Client: The surface this nanobody covers is a mostly helical patch, mixing greasy and charged side chains, on the bacterial CRISPR type III-B protein Cmr5.

Target: MANKTLEQEIAKFAYEKVKNSSENDKRNFKKLPALIITNGLIPTLAYYKEERNIYEAISDWLKNKKLIEGDALNYLLNSHSETLRRATLEVLKLSEYLKRFSEIEGE

Starting nanobody: QVQLQESGGGLVQAGGSLRLSCAASGHTFSDYIMGWFRQAPGKEREFVGAIVLALGPTSYADSVKDRFTISRDNAKNTVYLEMNNLKPEDTAVYYCAATDIANIRFSNPASIDYWGQGTQVTVSS

Predicted structure:
């Protein structure tokens, strides 16, 4: 039953990130789900390390879900597989909202 | 242990369509990624596309984007590959593949935990 509120939370978070994003940010957001599937979460974070907005979107969400502390990449490199599994699922959920809103805003 | 069985391959003319199926049996986790690779004669096995079973997001190789669609039927433990507007260069053996989401690098064949036997798709010009 609390799931409706949680769905609103992830959607609001993603919307705010996309609303204030550049065209480069929107391009990165649109690629995010596919990049995670093909390369995994850790390599995706490394790839976007210098892309502040997408890196922070992922990191902030994982901190909100209490799945990381400190730097996302460094934390996950040293985490157990269960934490990495949960983080990957959470970022995939976020990434679908980021992609969807980026497709809408780019219209 | 997971077993994967492909079906639906065959001969089709360029511009035609085919639908491949991959039935999974044995122990399947909701957090698996399943997808498809293909191998043309004399070439290495290459990524075609994948789907996250629990969530539904997909990824496709650039060469098949907008022509191929991956879908799932979790009740049947089956993944499908809808191939449209087929071209002669799509001729290959198509392999179903599965791996754990925690260690995915689905674009790399060496990272795949389970493979099917393959099904031949031949596209004539």
């Amino acid at each position: 039953m609390a799931n409706k509120t949680l769905e609103q939370e992830i959607a609001k978070f993603a919307y705010e990130k996309v609303k204030n994003s550049s065209e480069n940010d929107k391009r990165n957001f649109k690629k995010l789900p596919a990049l995670i599937i093909t390369n995994g979460l850790i390599p995706t974070l490394a790839y976007y390390k210098e892309e502040r907005n997408i890196y922070e979107a992922i990191s902030d969400w994982l901190k909100n879900k209490k799945l990381i502390e400190g730097d996302a990449l460094n934390y996950l490199l040293n985490s157990h597989s269960e934490t990495l599994r949960r983080a990957t699922l959470e970022v995939l959920k976020l990434s679908e909202y980021l992609k969807r809103f980026s497709e809408i805003e780019g219209e | 242990q997971v077993q994967l069985q492909e079906s639906g391959g065959g001969l089709v003319q360029a511009g035609g369509s085919l639908r491949l199926s991959c039935a999974a049996s044995g122990h399947t986790f909701s957090d698996y990624i399943m997808g498809w690779f293909r191998q043309a004669p004399g070439k290495e096995r290459e990524f075609v596309g994948a789907i996250v079973l629990a969530l539904g997001p997909t990824s496709y190789a650039d060469s098949v984007k907008d022509r191929f669609t991956i879908s799932r039927d979790n009740a049947k433990n089956t993944v499908y590959l809808e191939m449209n507007n087929l071209k002669p260069e799509d001729t290959a053996v198509y392999y179903c593949a599965a791996t754990d989401i925690a260690n995915i690098r689905f674009s790399n064949p060496a990272s795949i935990d389970y493979w099917g036997q393959g099904t031949q798709v031949t596209v004539s010009s």

Consultant: Numbering runs sequentially along each chain, without an antibody scheme. All structures and outcomes here are model predictions, so experiments might disagree.

Client: In the binder's CDR2, Pro57 touches target Glu96, and Ser59 touches Ala34 and Ile37. Evaluate P57I/S59T: better binder, worse, or equivalent?

Consultant: Far better, as predicted, so this becomes the template, our best design so far. Ile57 adds target Leu92, while Thr59 keeps serine's partners. Extra hydrophobic packing may outweigh binder Asp31's lost salt bridge, though neither replacement is isolated.

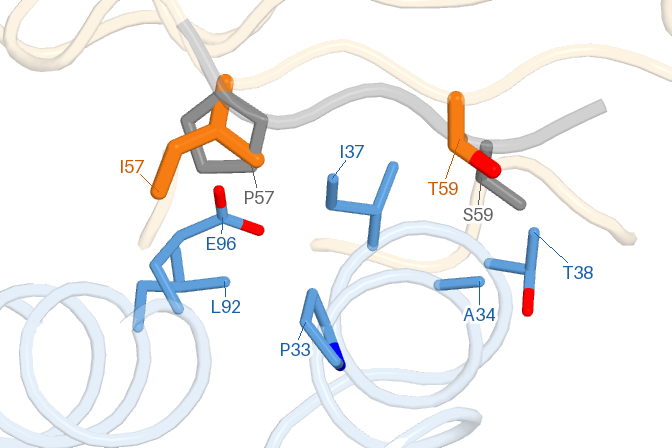
P57I/S59T near target Ala34, Ile37, Leu92 and Glu96, with old side chains gray, new ones orange and target residues blue. Each close-up shows one of several predicted models, with close polar atoms joined by dashes; only those that persist from model to model count as bonds in the text.

Client: CDR3's Ile104 contacts target Ile37 and makes a backbone hydrogen bond with Gly40. Does I104P lose or gain affinity?

Consultant: It gains predicted affinity and is carried forward. Proline gives up both interactions and rests against Gly40. Contacts don't explain the gain; perhaps its ring stiffens the loop favorably.

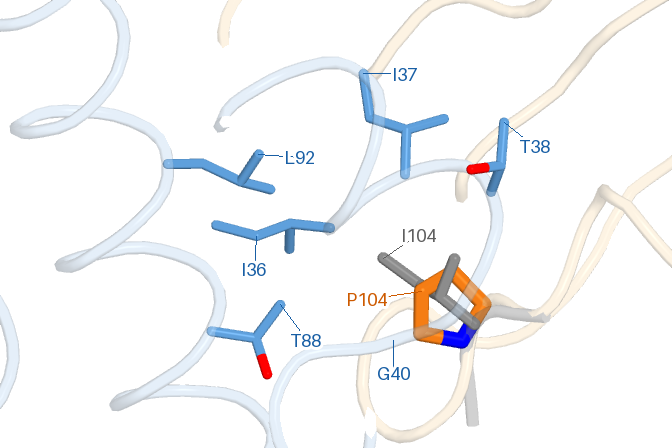
I104P beside target Ile37 and Gly40.

Client: CDR3's Ile101 lies against target Arg85, Thr88, Leu89 and Leu92. Is binding better after I101F?

Consultant: No, it's predicted to be worse. Phenylalanine keeps only Arg85 and Leu89, suggesting a flat ring fits less snugly than a branched chain.

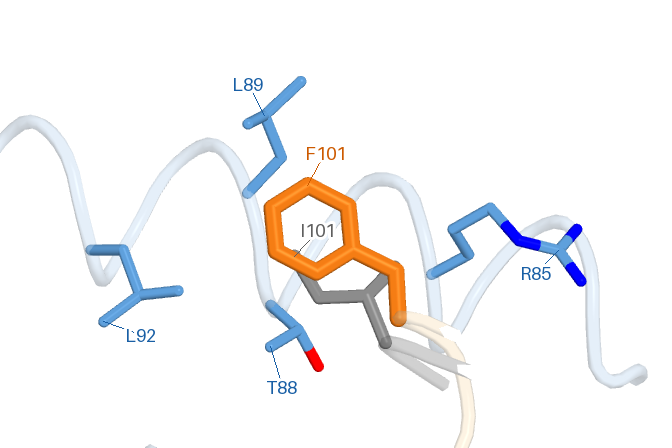
I101F among target Arg85, Thr88, Leu89 and Leu92.

Client: Besides Ile101, binder Ala102 touches target Arg85, Asp31 grazes it, and Phe106 bonds to Thr38's backbone. How does D31G/I101V/A102P/F106Y rate?

Consultant: A far worse binder, computationally. Pro102 adds target Leu84, but Val101 loses both its leucines, and binder Asp100 loses its Arg85 salt bridge. Either loss could contribute.

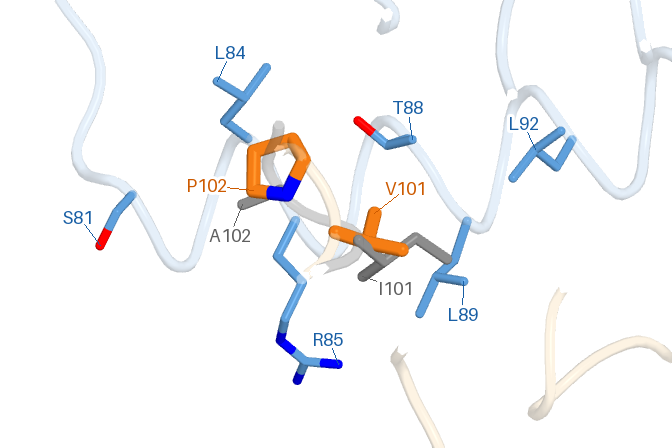
I101V/A102P near target Leu84, Arg85, Leu89 and Leu92.

Client: With binder Ala102 on target Arg85 and Pro104 on Gly40, does A102W/P104K gain or lose?

Consultant: It loses modelled affinity. Tryptophan adds target Ser81 and Leu84, but lysine only brushes Asn39 and Gly40, and binder Ser107's hydrogen bond to Asn39 disappears. Proline's rigidity may be missed.

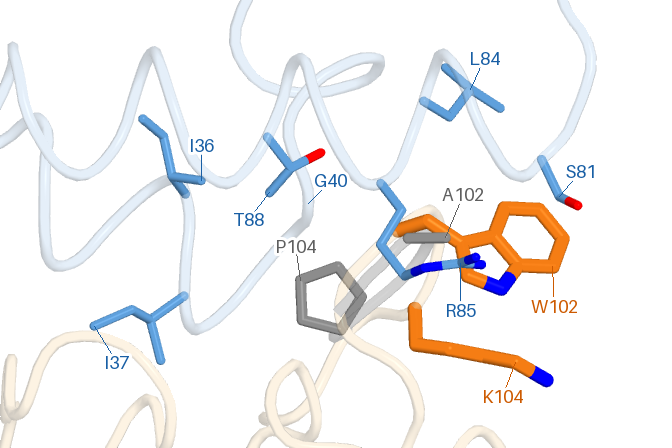
A102W/P104K near target Gly40, Ser81, Leu84 and Arg85.

Client: Binder Ser107 hydrogen-bonds to target Thr38 and Asn39, near Pro104 on Gly40. Does P104Y/S107H improve binding?

Consultant: No, the prediction is worse. Tyrosine reaches target Pro43, but histidine drops the Asn39 bond and one to Thr38. Those losses or the missing proline could be responsible.

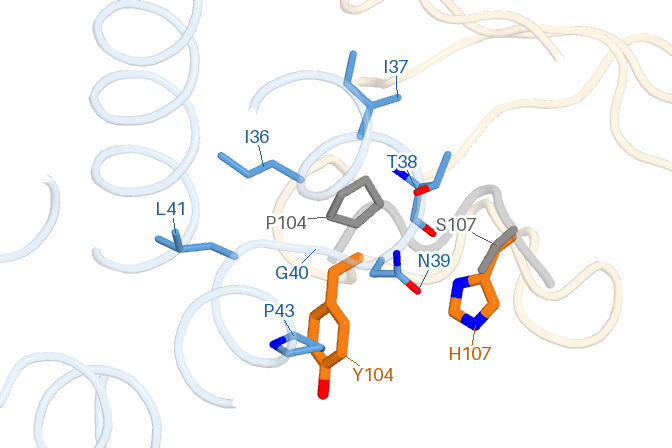
P104Y/S107H near target Thr38, Asn39, Gly40 and Pro43.

Client: CDR2's Leu55 sits on target Leu89, Leu92 and Lys93. Is L55T better, worse or equivalent?

Consultant: Worse, the model says. Threonine retains only Lys93, probably being too short and polar to cover the leucines.

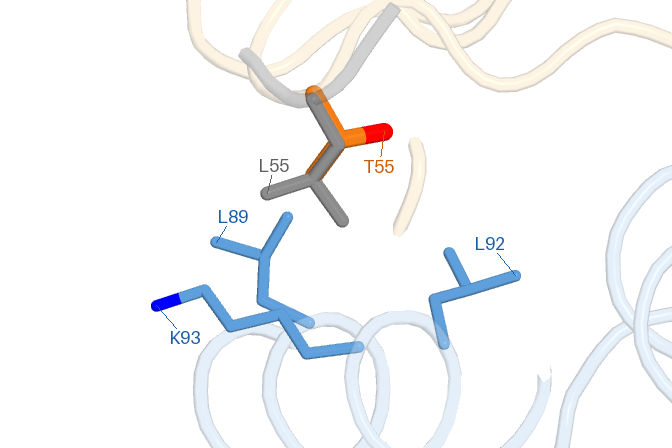
L55T facing target Leu89, Leu92 and Lys93.

Client: CDR1's Ile33 touches target Ile37, Phe106 bonds to Thr38's backbone, and binder Asn103 and Ala110 have no steady partners. Which way does I33T/N103F/F106L/A110G move affinity?

Consultant: Up, in the prediction, making this the template. Phe103 meets target Leu84, Leu106 nestles against Ile37 and Thr38, and Pro104 gains Thr38 and Asn39. Thr33 hardly reaches Ile37, Gly110 stays clear, and Ser107 releases Thr38. Improved CDR3 packing is plausible, but no single replacement earns the credit.

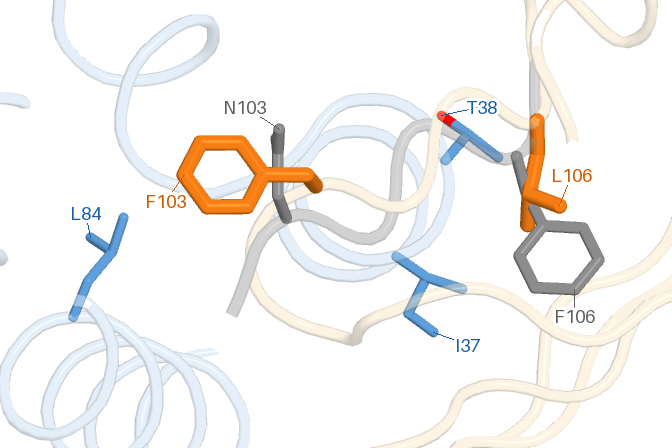
N103F/F106L near target Ile37, Thr38 and Leu84.

Client: Binder Asp100 forms a salt bridge with target Arg85, and Ser107 bonds to Asn39. Is binding better after D100S/S107W?

Consultant: No, it's computed to be far worse. Ser100 has no steady partner, tryptophan leans on Thr38 and Asn39 without bonding, and binder Leu106 loses its backbone bond. Packing apparently can't repay these polar losses.

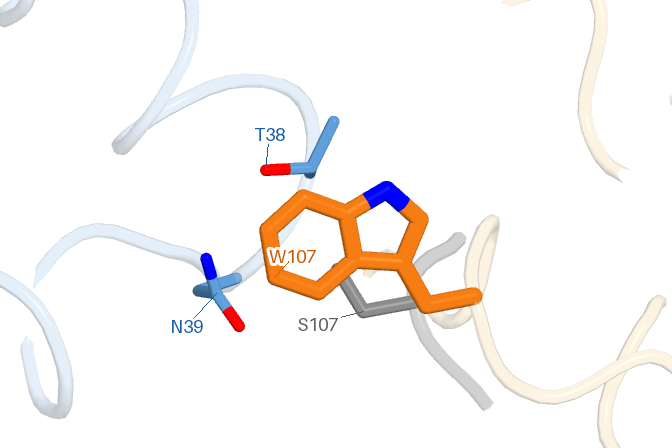
S107W beside target Thr38 and Asn39.

Client: Binder Leu55 and Ile57 share target Leu92, Pro104 spans Ile37 through Gly40, and Ser107 holds Asn39. What's the verdict on L55F/I57T/P104N/S107N?

Consultant: Far worse predicted binding. Phe55 keeps leucine's partners, and the other three all make hydrogen bonds, yet Thr57 leaves Leu92 and proline's packing vanishes. Polar groups may be poor substitutes for that nonpolar fit.

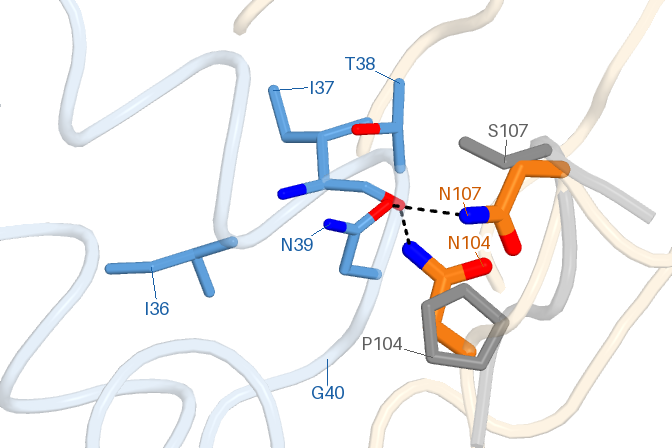
P104N/S107N along target Ile37 through Gly40.

Client: Binder Leu55 still covers target Leu89, Leu92 and Lys93. Does L55R lose or gain?

Consultant: It loses heavily in the model. Arginine keeps only Leu89, and its charge is probably unwelcome beside leucines and a lysine.

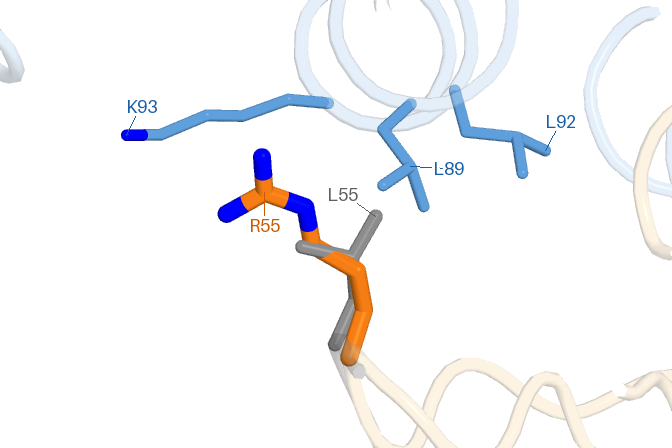
L55R facing target Leu89, Leu92 and Lys93.

Client: Binder Phe103 touches target Leu84, and Ser107 bonds to Asn39. Is F103R/S107R an improvement?

Consultant: No, predicted binding is about unchanged. Arg103 leaves Leu84, while Arg107 preserves the Asn39 bond. Both positions seem tolerant, unless the effects cancel.

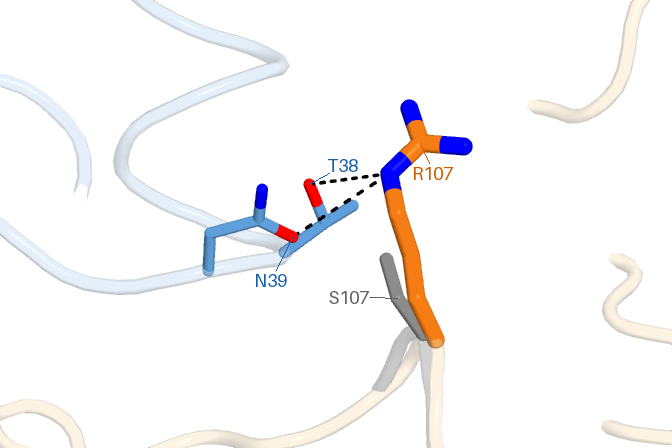
S107R beside target Thr38 and Asn39.

Client: Binder Pro104 lies along target Ile37 through Gly40. Evaluate the reversal, P104I.

Consultant: A worse binder, by prediction. Isoleucine touches the same residues, so contacts offer no explanation. This again hints that proline shapes the loop.

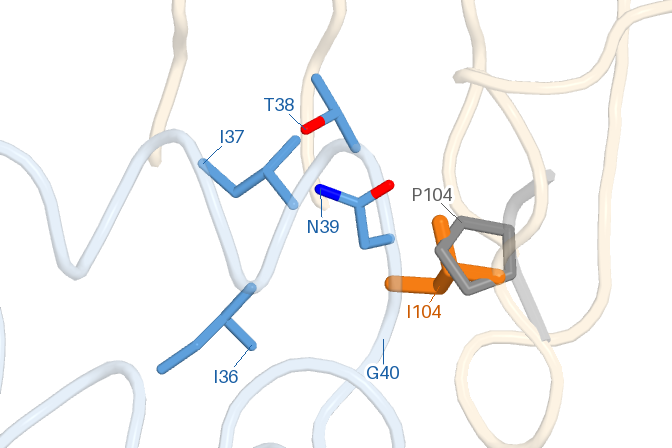
P104I along target Ile37 through Gly40.

Client: Binder Leu106 rests on target Ile37 and Thr38, bonding to the latter's backbone. Does L106H gain or lose affinity?

Consultant: A large loss is expected. Histidine keeps only its packing on Thr38, losing Ile37 and the bond. A polar ring likely suits this spot poorly.

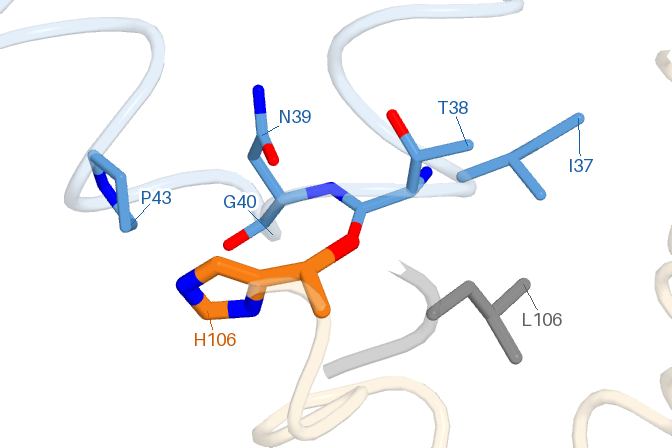
L106H near target Ile37 and Thr38.

Client: Alongside Leu106, binder Arg105 skims target Thr38 and Ser107 bonds to Asn39; Ile57 touches Leu92 and Glu96. Is binding better with I57V/R105T/L106Y/S107P?

Consultant: No, this mutant is modelled as far worse. Val57 trades Leu92 for Ile37, Tyr106 loses Ile37, and Pro107 cannot donate a hydrogen bond. Thr105 changes little, and the blame can't be apportioned.

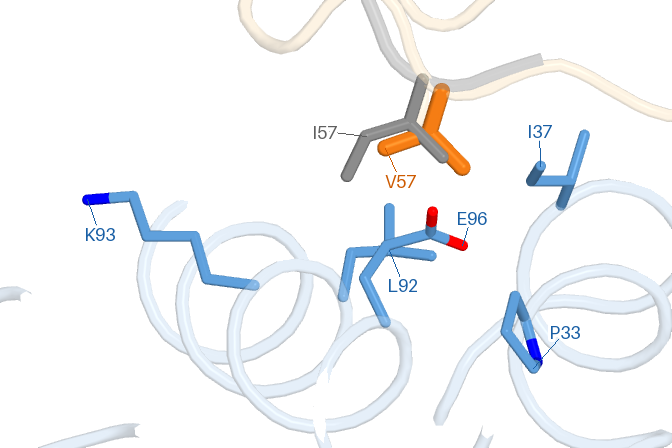
I57V near target Ile37, Leu92 and Glu96.

Client: Binder Asp31 touches target Arg85, and Phe103 touches Leu84. Is D31E/F103M better, worse or equivalent?

Consultant: Roughly equivalent in the prediction, so the template stays. Glutamate keeps Arg85 and methionine loses Leu84, again suggesting that contact is dispensable.

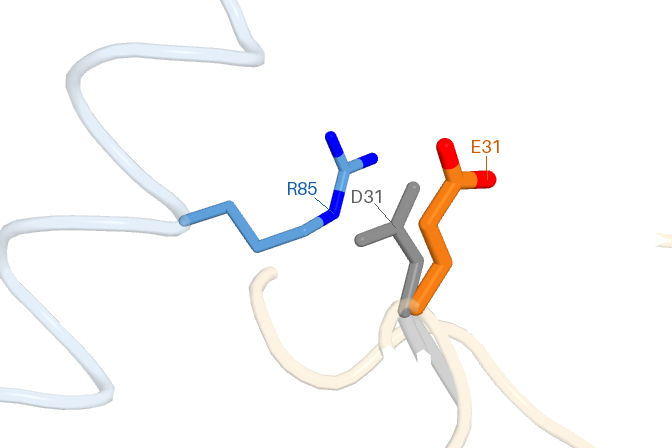
D31E beside target Arg85.

Client: Binder Thr59 meets target Ala34 and Ile37, Ile101 meets Arg85 and Leu89, and Pro104 and Ser107 both meet Asn39. What does T59S/I101G/P104R/S107R do to affinity?

Consultant: Predicted affinity falls sharply. The model finds no reliable binding arrangement, so the contacts are unknown. Removing both isoleucine's bulk and proline's constraint may unsettle CDR3.

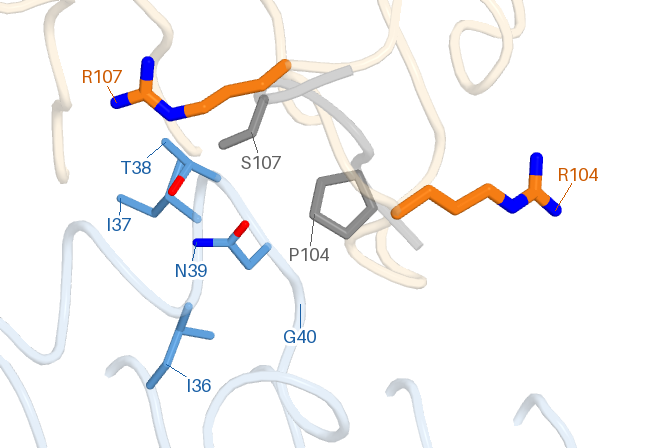
P104R/S107R near target Ile37 through Gly40.

Client: With binder Leu55 on target Leu89, Leu92 and Lys93, and Thr59 on Ala34 and Ile37, does L55F/T59A bind better?

Consultant: No, far worse by computation. Phe55 misses Leu92 in this mutant, while Ala59 keeps its partners with less bulk. Either could loosen the fit.

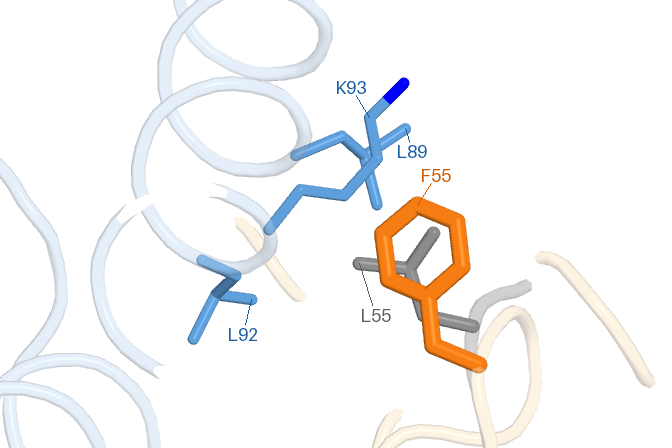
L55F facing target Leu89, Leu92 and Lys93.

Client: Which design is best overall?

Consultant: The one carrying I33T/P57I/S59T/N103F/I104P/F106L/A110G, predicted to bind far better than the start, with a confidently modelled interface.

Final nanobody: QVQLQESGGGLVQAGGSLRLSCAASGHTFSDYTMGWFRQAPGKEREFVGAIVLALGITTYADSVKDRFTISRDNAKNTVYLEMNNLKPEDTAVYYCAATDIAFPRLSNPGSIDYWGQGTQVTVSS

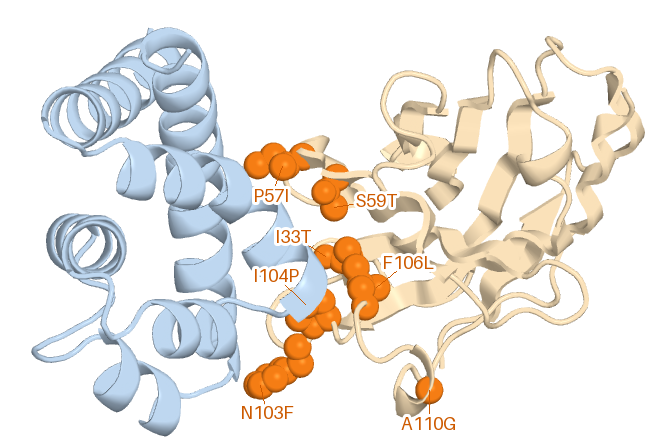
The final complex, with the target pale blue, the binder pale orange and side chains that differ from the start as orange spheres.

Client: What does this target want from a binder?

Consultant: The predictions favor branched hydrophobic side chains over target Leu89 and Leu92, supplied by binder Leu55, Ile57 and Ile101, with Thr59 against Ala34 and Ile37. Along target Ile37 through Gly40, they favor proline at binder position 104, leucine at 106 and a hydrogen-bonding residue at 107. Asp100 opposite target Arg85 looks worth keeping, though that evidence comes from combined replacements. Binder positions 31 and 103 appear more forgiving.

The predictions argue against polar or charged residues at 55, phenylalanine at 101, histidine at 106 and giving up Pro104. Extra contacts elsewhere generally fail to make up for disturbing that core.